The target is the DNA-binding protein HU-beta from Burkholderiaceae.

Target sequence: MNKQELVDAVASATGTSKAAAAEAIDAFISTVTQAVVSGDSVQFVGFGTFSTGARAARTGRNPKTGDTIQIAAAKTVKFTAGKAFKDLVNQ

Starting binder sequence: SLIKEIIRLFKIFIKITEILKNGSLKDVLKYLKKEAKNPEMQDVLIDHKDIIVLFVAVLPKLSPKEKKKFKKELKKIVKEAKELNKKAKSQ

The predicted pose of the binder on its target:
């Protein structure tokens, strides 16, 4: 399912126009993006939470040379599913 | 159900964007006050208040002052929805 197919499905489920559904979906994506970028989280009760995760800095080895290389810390984007959503998946 | 609650949340997002095409913050708040009295929407407003605030914050048609007013007024609307929801459960 691509974005346009999601827009059509949401418009049908809500009984609204495709144009209104598309605008709302774009604003929703922007909302989640801006919140997670700023270090905030977005919780949908029962569904799940969009948040920032972290990957710690570490050292590794170049397998050809054996030289120590530095692998920088990074932020990640994380979705944590809620119990109700997990239960639906396993019905 | 979870699916129905998320569909109803998106209906709120869509209605806000539709109202703002030709209306104002006042019209959005009038709509949400009406939904606070709708039993099917009370849990949606209560559970998802925070993401509704974030959603409105990204909308370009509202000024920063209007977005701050929206947050304040939505808290009052959700408080009313909680009181009405509590009475319905006790009957």
């Amino acid at each position: 399912m691509n974005k346009q197919e999601l827009v059509d499905a949401v418009a049908s489920a809500t009984g609204t126009s495709k144009a209104a559904a598309a605008e709302a979906i774009d604003a929703f994506i922007s909302t989640v993006t801006q919140a997670v970028v700023s270090g905030d989280s977005v919780q949908f009760v029962g569904f799940g939470t969009f948040s920032t995760g972290a990957r710690a800095a570490r050292t590794g080895r170049n397998p050809k040379t054996g030289d120590t290389i530095q692998i920088a810390a990074a932020k990640t984007v994380k979705f944590t599913a809620g119990k109700a959503f997990k239960d639906l998946v396993n019905q | 159900s979870l699916i129905k609650e998320i569909i109803r949340l998106f209906k709120i997002f869509i209605k806000i964007t539709e109202i703002l095409k030709n209306g104002s913050l006042k019209d959005v708040l009038k709509y949400l006050k009406k939904e606070a009295k709708n039993p099917e929407m009370q849990d949606v407003l209560i559970d998802h208040k925070d993401i509704i605030v974030l959603f409105v914050a990204v909308l370009p048609k509202l000024s920063p002052k209007e977005k701050k007013k929206f947050k304040k007024e939505l808290k009052k609307i959700v408080k009313e929805a909680k009181e009405l929801n509590k009475k319905a459960k006790s009957q």

All structures and mutation effects described here come from computational prediction, not from measurement.

## Phe10 and Ile51

The first variant changes binder phenylalanine 10 to histidine and isoleucine 51 to alanine. Both original residues contact target Phe28, and Ile51 also meets Val42 and Phe44. Given these mutations, the variant is expected to fall far short of the incumbent, here the starting design, in binding. No reliable complex emerges. Both changes plausibly weaken hydrophobic packing, but their effects cannot be separated.

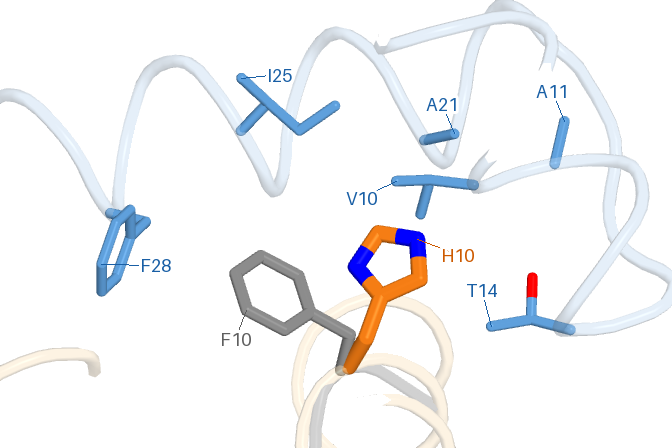
Phenylalanine 10 to histidine, overlaid on the incumbent's pose near target Ile25 and Phe28, with the old side chain gray, the new one orange and target residues blue. Each close-up shows one of several predicted models, with close polar atoms joined by dashes; the description keeps to bonds found in a majority of the models.

## Lys11

Binder lysine 11, which only grazes target Thr14, changes to glutamate. The mutation is predicted to render the binder less potent, and its placement becomes uncertain. So faint a contact does not explain the loss, though charge reversal may contribute.

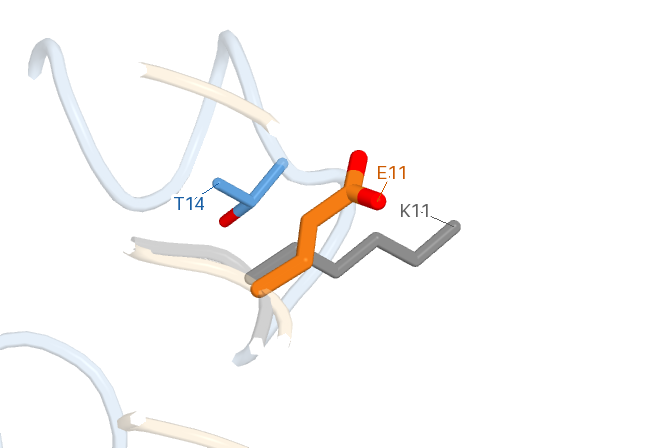
Lysine 11 to glutamate, beside target Thr14.

## Phe55

Binder phenylalanine 55, lying against target Ala24, Ala27 and Phe28, becomes arginine. Against the target, this variant is predicted to perform worse than the incumbent. It has no dependable pose, probably because these nonpolar neighbors offer a charged group no partner.

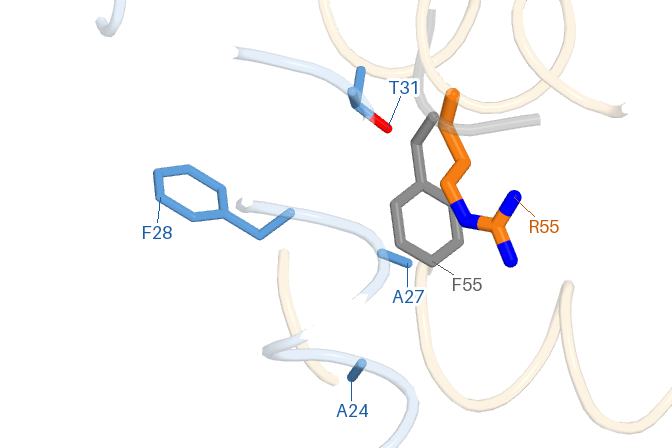
Phenylalanine 55 to arginine, with target Ala24, Ala27 and Phe28.

## Lys11 again

Binder lysine 11, at the fringe of target Thr14, changes to serine. The variant is expected to fall short of the incumbent, and its binding mode is unresolved. Since a neutral replacement also loses ground, lysine's length or positive charge may itself be useful.

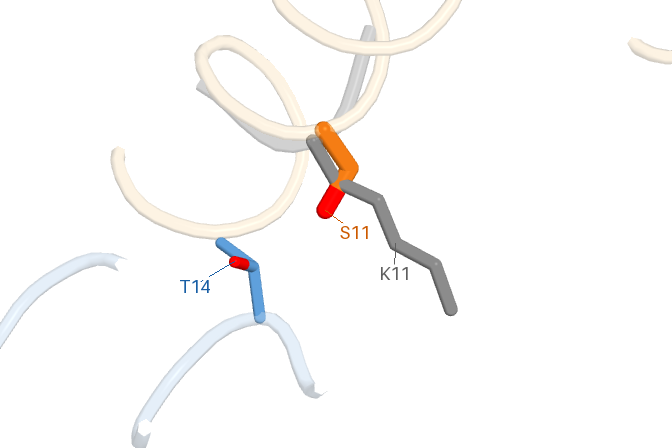
Lysine 11 to serine, beside target Thr14.

## Ile51

Binder isoleucine 51, nestled among target Phe28, Val42 and Phe44, becomes aspartate. This renders the binder less potent in the prediction, with no trustworthy pose. Burying a carboxylate in a hydrophobic patch would cost it its hydration, a likely reason for the decline.

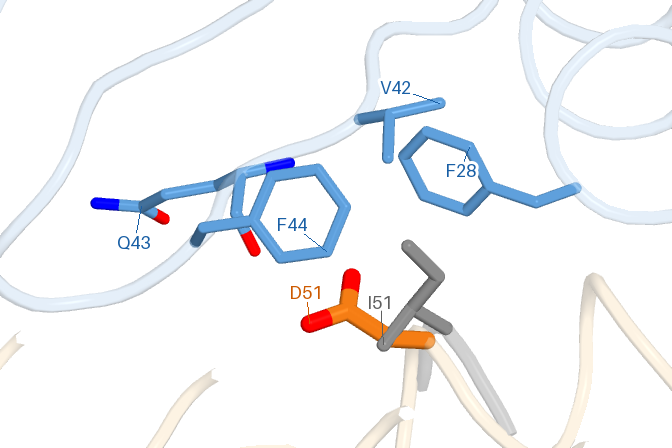
Isoleucine 51 to aspartate, among target Phe28, Val42 and Phe44.

## Phe10 and Glu18

Binder phenylalanine 10 changes to tyrosine and glutamate 18 to methionine. The originals contact target Phe28 and Ala20, respectively. The variant's computed binding is worse than the incumbent's, and its pose is uncertain. The added hydroxyl may suit nonpolar surroundings poorly, but methionine could equally be responsible.

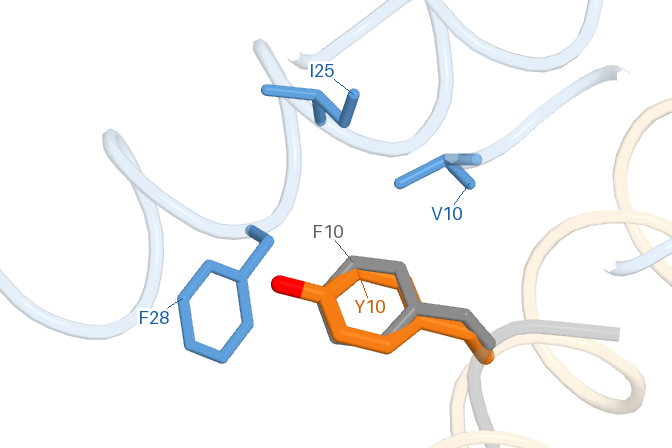
Phenylalanine 10 to tyrosine, near target Val10, Ile25 and Phe28.

## Phe55 again

Binder phenylalanine 55, which spans target Ala24, Ala27 and Phe28, becomes leucine. Given this mutation, the variant is expected to surpass the incumbent, and Leu55 is carried forward.

Of those target contacts, leucine keeps only Ala27. Elsewhere, binder Ile7 and Lys11 engage target Thr14 and binder Leu59 reaches target Ala27, while binder Glu18 loosens from target Ala20. A smaller side chain that remains nonpolar may let both contacting helices settle more closely.

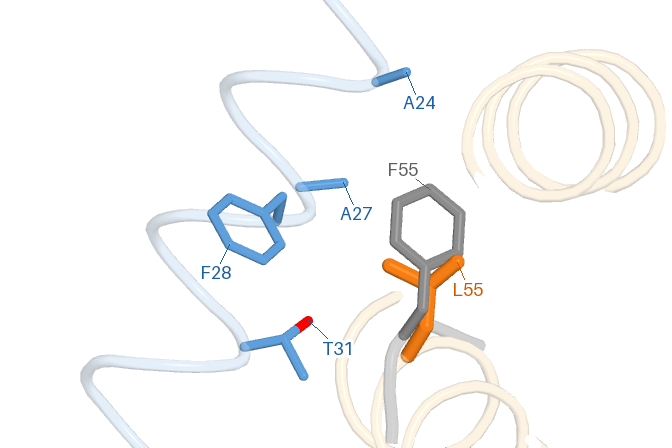
Phenylalanine 55 to leucine, with target Ala24, Ala27, Phe28 and Thr31.

## Leu54 and Leu55

Binder leucine 54 changes to valine and leucine 55 to tryptophan. Leu54 skims target Thr31, Ala35 and the Asp40–Val42 stretch, while Leu55 rests on Ala27. The pair is predicted to render the binder much less potent, leaving no credible pose. Tryptophan may crowd a site that prefers leucine to phenylalanine, although valine's weaker helix propensity could also matter.

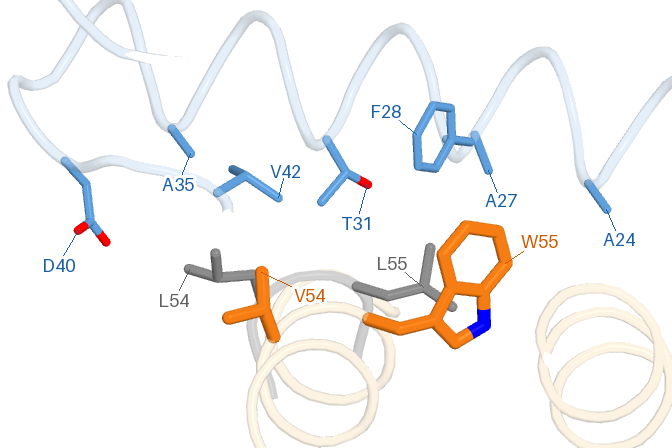
Leucine 54 to valine and leucine 55 to tryptophan, near target Ala27, Thr31, Ala35 and Val42.

## His48

Binder histidine 48, in contact with target Phe44 and Val45, becomes glutamate. Against the target, the variant is predicted to perform far worse than the incumbent. It cannot be placed reliably, perhaps because a flexible acid substitutes poorly for a ring against hydrophobic side chains.

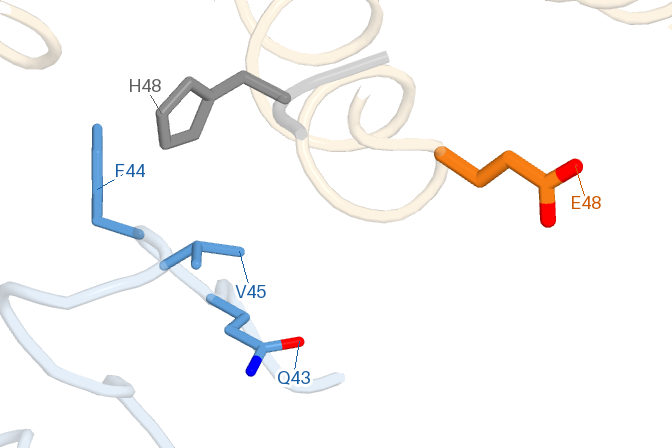
Histidine 48 to glutamate, overlaid on the incumbent's pose beside target Gln43, Phe44 and Val45.

## His48 again

Binder histidine 48 changes to asparagine at the same site on target Phe44 and Val45. The variant is expected to fall far short of the incumbent, and its pose is uncertain. Asparagine is uncharged, so both replacements may suffer from losing the ring's packing surface.

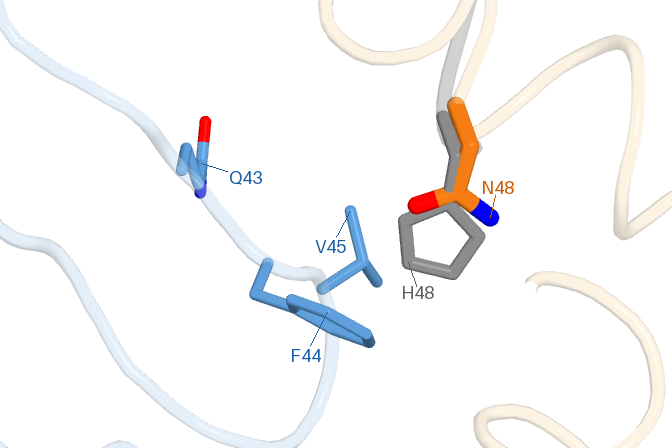
Histidine 48 to asparagine, beside target Gln43, Phe44 and Val45.

## Lys11 and Leu59

Binder lysine 11, now resting on target Thr14, becomes alanine, and leucine 59, on target Ala27, becomes phenylalanine. Together they render the modelled binder much less potent, without a convincing complex. The result agrees with the earlier losses at position 11, but added bulk at 59 may share the blame.

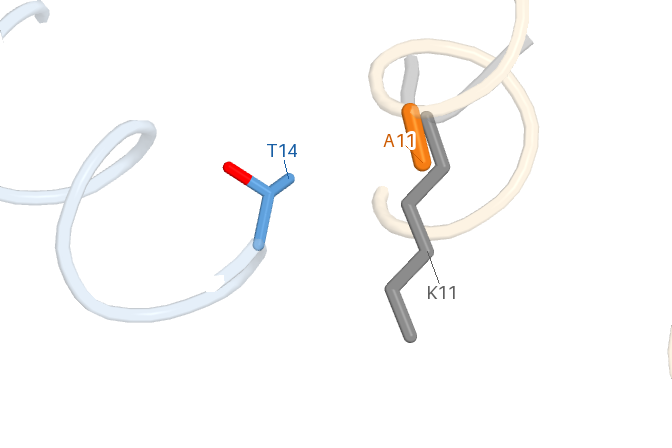
Lysine 11 to alanine, beside target Thr14.

## Glu18 and Ile51

Binder glutamate 18 and isoleucine 51 each change to arginine. Glu18 only brushes target Ala20, whereas Ile51 contacts Phe28, Val42 and Phe44. Predicted performance is far worse than the incumbent's, and the pose is unresolved. As with aspartate, a buried charge at 51 is a plausible cause, though this variant does not isolate it.

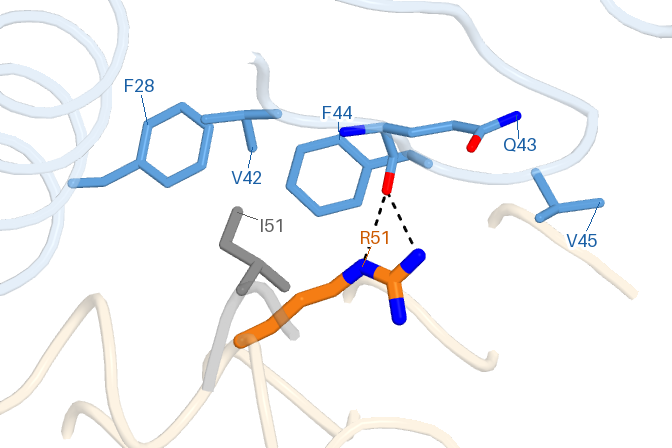
Isoleucine 51 to arginine, among target Phe28, Val42 and Phe44.

## Ile7 and Glu18

Binder isoleucine 7, touching target Ala13 and Thr14, becomes methionine, and glutamate 18, marginally near target Ala20, becomes aspartate. Given both mutations, the variant is expected to fall far short of the incumbent. No reliable pose remains to distinguish altered packing at 7 from aspartate's tendency to destabilize helices.

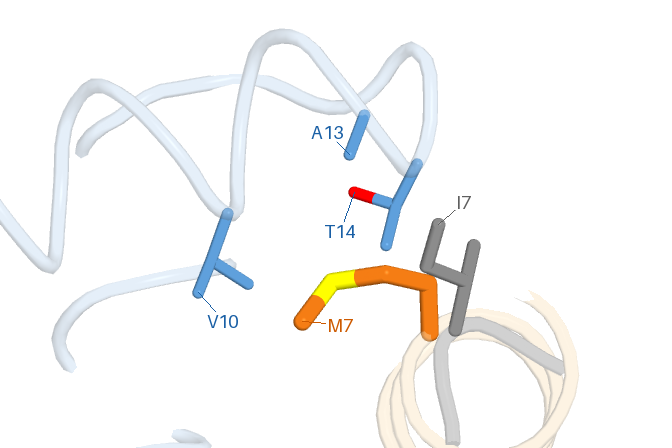
Isoleucine 7 to methionine, near target Val10, Ala13 and Thr14.

## Ile14

Binder isoleucine 14 changes to methionine. It sits in a hollow lined by target Thr14, Thr16, Ala20, Ala21 and Ala24. The mutation is predicted to render the binder much less potent, and its placement becomes doubtful. Methionine is also hydrophobic, which suggests that the site needs isoleucine's compact, branched shape.

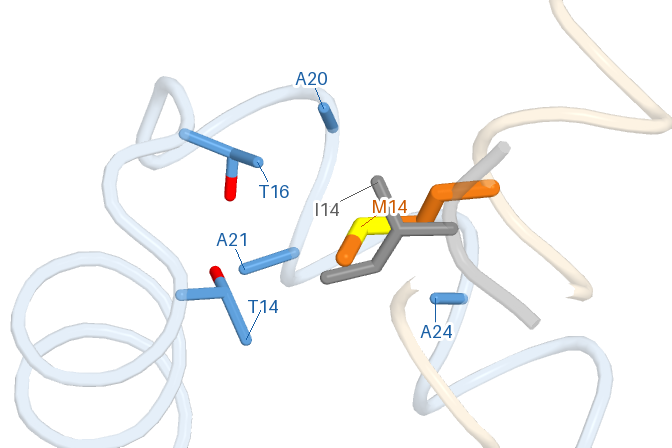
Isoleucine 14 to methionine, with target Thr14, Thr16, Ala20, Ala21 and Ala24.

## Leu54

Binder leucine 54, only lightly touching target Thr31, Ala35 and Asp40–Val42, becomes lysine. Against the target, the variant is predicted to perform about on par with the incumbent, which stays. Lys54 forms a salt bridge with target Asp40 and contacts Val42, but binder Leu59 loses target Ala27. The gain and loss may cancel.

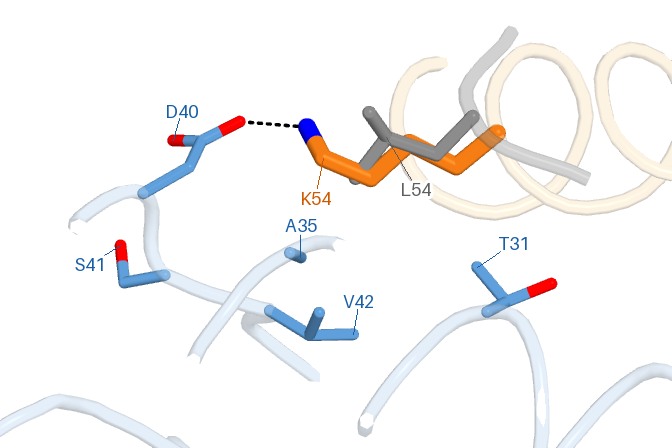
Leucine 54 to lysine, near target Thr31, Ala35, Asp40 and Val42.

## Leu2 and Leu54

Binder leucine 2 changes to phenylalanine and leucine 54 to lysine. Leu2 occupies a pocket formed by target Gly46, Phe47, Ala84, Phe85 and Leu88, while Leu54 lies loosely near Asp40. The variant is expected to surpass the incumbent, and both mutations are carried forward.

Phe2 keeps the same neighbors, and Lys54 pairs with target Asp40 and contacts Thr31. Binder Ile6 engages target Phe44 and Phe47, and binder Phe10 reaches target Ala24. Binder Ile14 loses target Thr14 and Ala21, and the salt bridge from binder Lys21 to target Glu23 disappears. Because Lys54 alone changes little, the comparison points to Phe2, at least alongside Lys54. Its ring probably fills the aromatic pocket more completely.

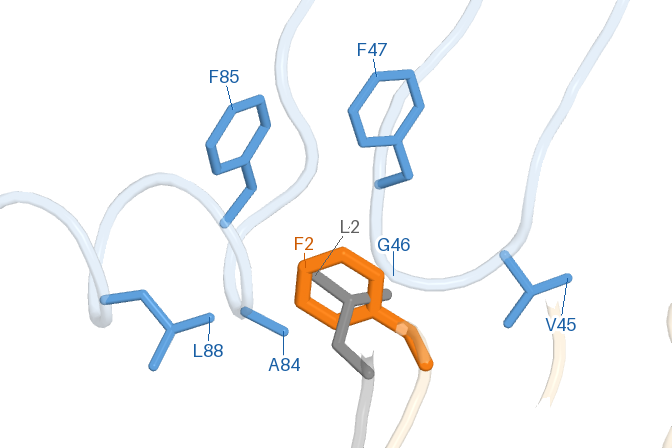
Leucine 2 to phenylalanine, among target Gly46, Phe47, Ala84, Phe85 and Leu88.

## Pro60

Binder proline 60, which has no persistent target contact, becomes lysine. The mutation is predicted to render the binder more potent, and this variant becomes the incumbent.

Lys60 also stays clear of the target. Binder Ile14 regains target Thr14 and Ala21, and binder Lys21 again pairs with target Glu23. Meanwhile, binder Ile6, Ile7 and Phe10 lose target Phe44, Thr14 and Ala24, respectively. The benefit appears indirect: removing proline may regularize the binder's third helix and shift how the interface seats.

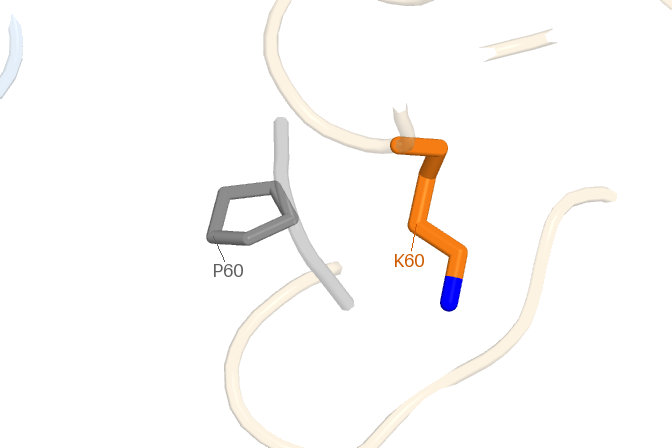
Proline 60 to lysine, with no target residue close enough to be drawn.

## Phe10 and Val58

Binder phenylalanine 10, now against target Ile25 and Phe28, changes to histidine, and valine 58, against target Thr31 and Gln34, to isoleucine. The variant is predicted to perform far worse than the incumbent. Ile58 retains valine's partners, but His10 merely grazes target Thr14, and binder Leu55 loses target Thr31. Lost hydrophobic packing at 10 is a likely contributor, although neither mutation is tested alone.

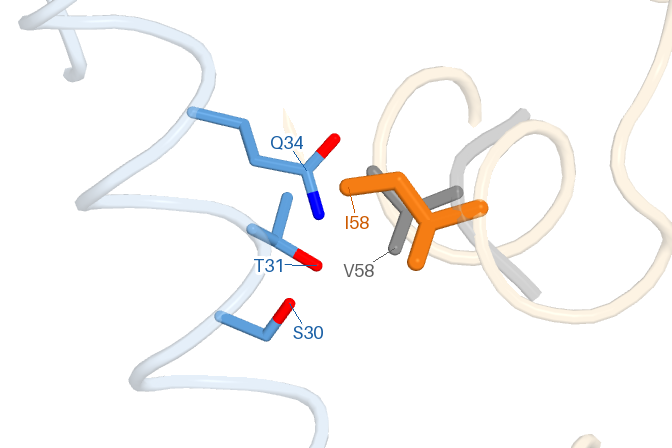
Valine 58 to isoleucine, near target Ser30, Thr31 and Gln34.

## Leu9

Binder leucine 9, resting on target Phe44, becomes tyrosine. Given this mutation, the variant is expected to fall far short of the incumbent. Tyr9 still meets target Phe44, and binder Ile7, Phe13 and Thr17 gain target Thr14, Phe28 and Ala24, respectively, while binder Leu55 loses target Thr31. These contacts do not explain the decline, though the larger ring may disturb the fit.

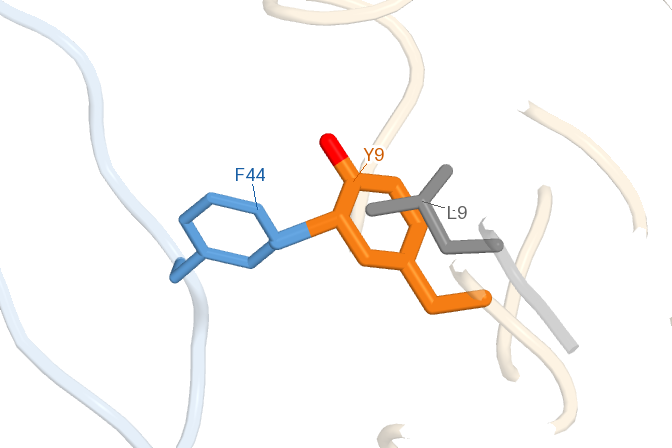
Leucine 9 to tyrosine, beside target Phe44.

## What the predictions favor

The best design combines leucine 2 to phenylalanine, leucine 54 to lysine, phenylalanine 55 to leucine and proline 60 to lysine. It is predicted to bind far better than the starting design, with a confidently modelled interface.

Final binder sequence: SFIKEIIRLFKIFIKITEILKNGSLKDVLKYLKKEAKNPEMQDVLIDHKDIIVKLVAVLKKLSPKEKKKFKKELKKIVKEAKELNKKAKSQ

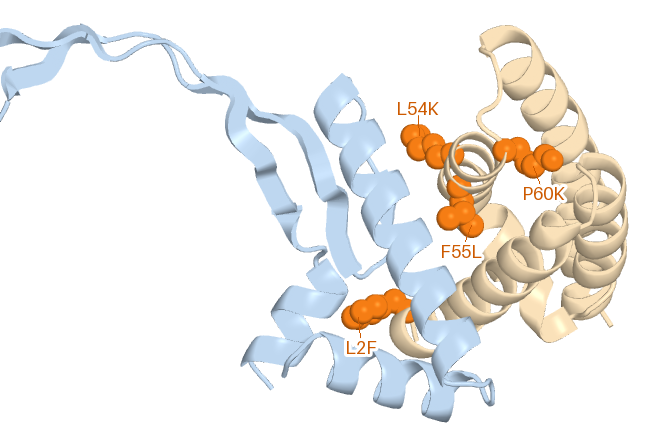
The final complex, with the target pale blue, the binder pale orange and side chains that differ from the start shown as orange spheres.

The predictions favor closely fitted hydrophobic side chains on the binder's first and third helices. The first helix carries phenylalanine at 2 for the pocket around target Phe47 and Phe85, leucine at 9 for Phe44, phenylalanine at 10 for Ile25 and Phe28, and isoleucine at 14 for the alanine-lined hollow. The third carries histidine at 48 and isoleucine at 51 around target Phe44, and leucine at 55 against Ala27 and Thr31.

Charge fits at the margins. Binder Lys11 is worth retaining beside target Thr14, while binder Lys21 and Lys54 pair with target Glu23 and Asp40, although Lys54 alone brings no clear predicted gain. Away from the target, lysine is favored over proline at binder position 60.

The predictions argue against charges at binder positions 51 and 55, replacing the ring at 48 with an acid or amide, tyrosine at 9 and methionine at 14. More tentatively, since they appear only in paired mutations, polar rings at 10 and tryptophan at 55 are also best avoided.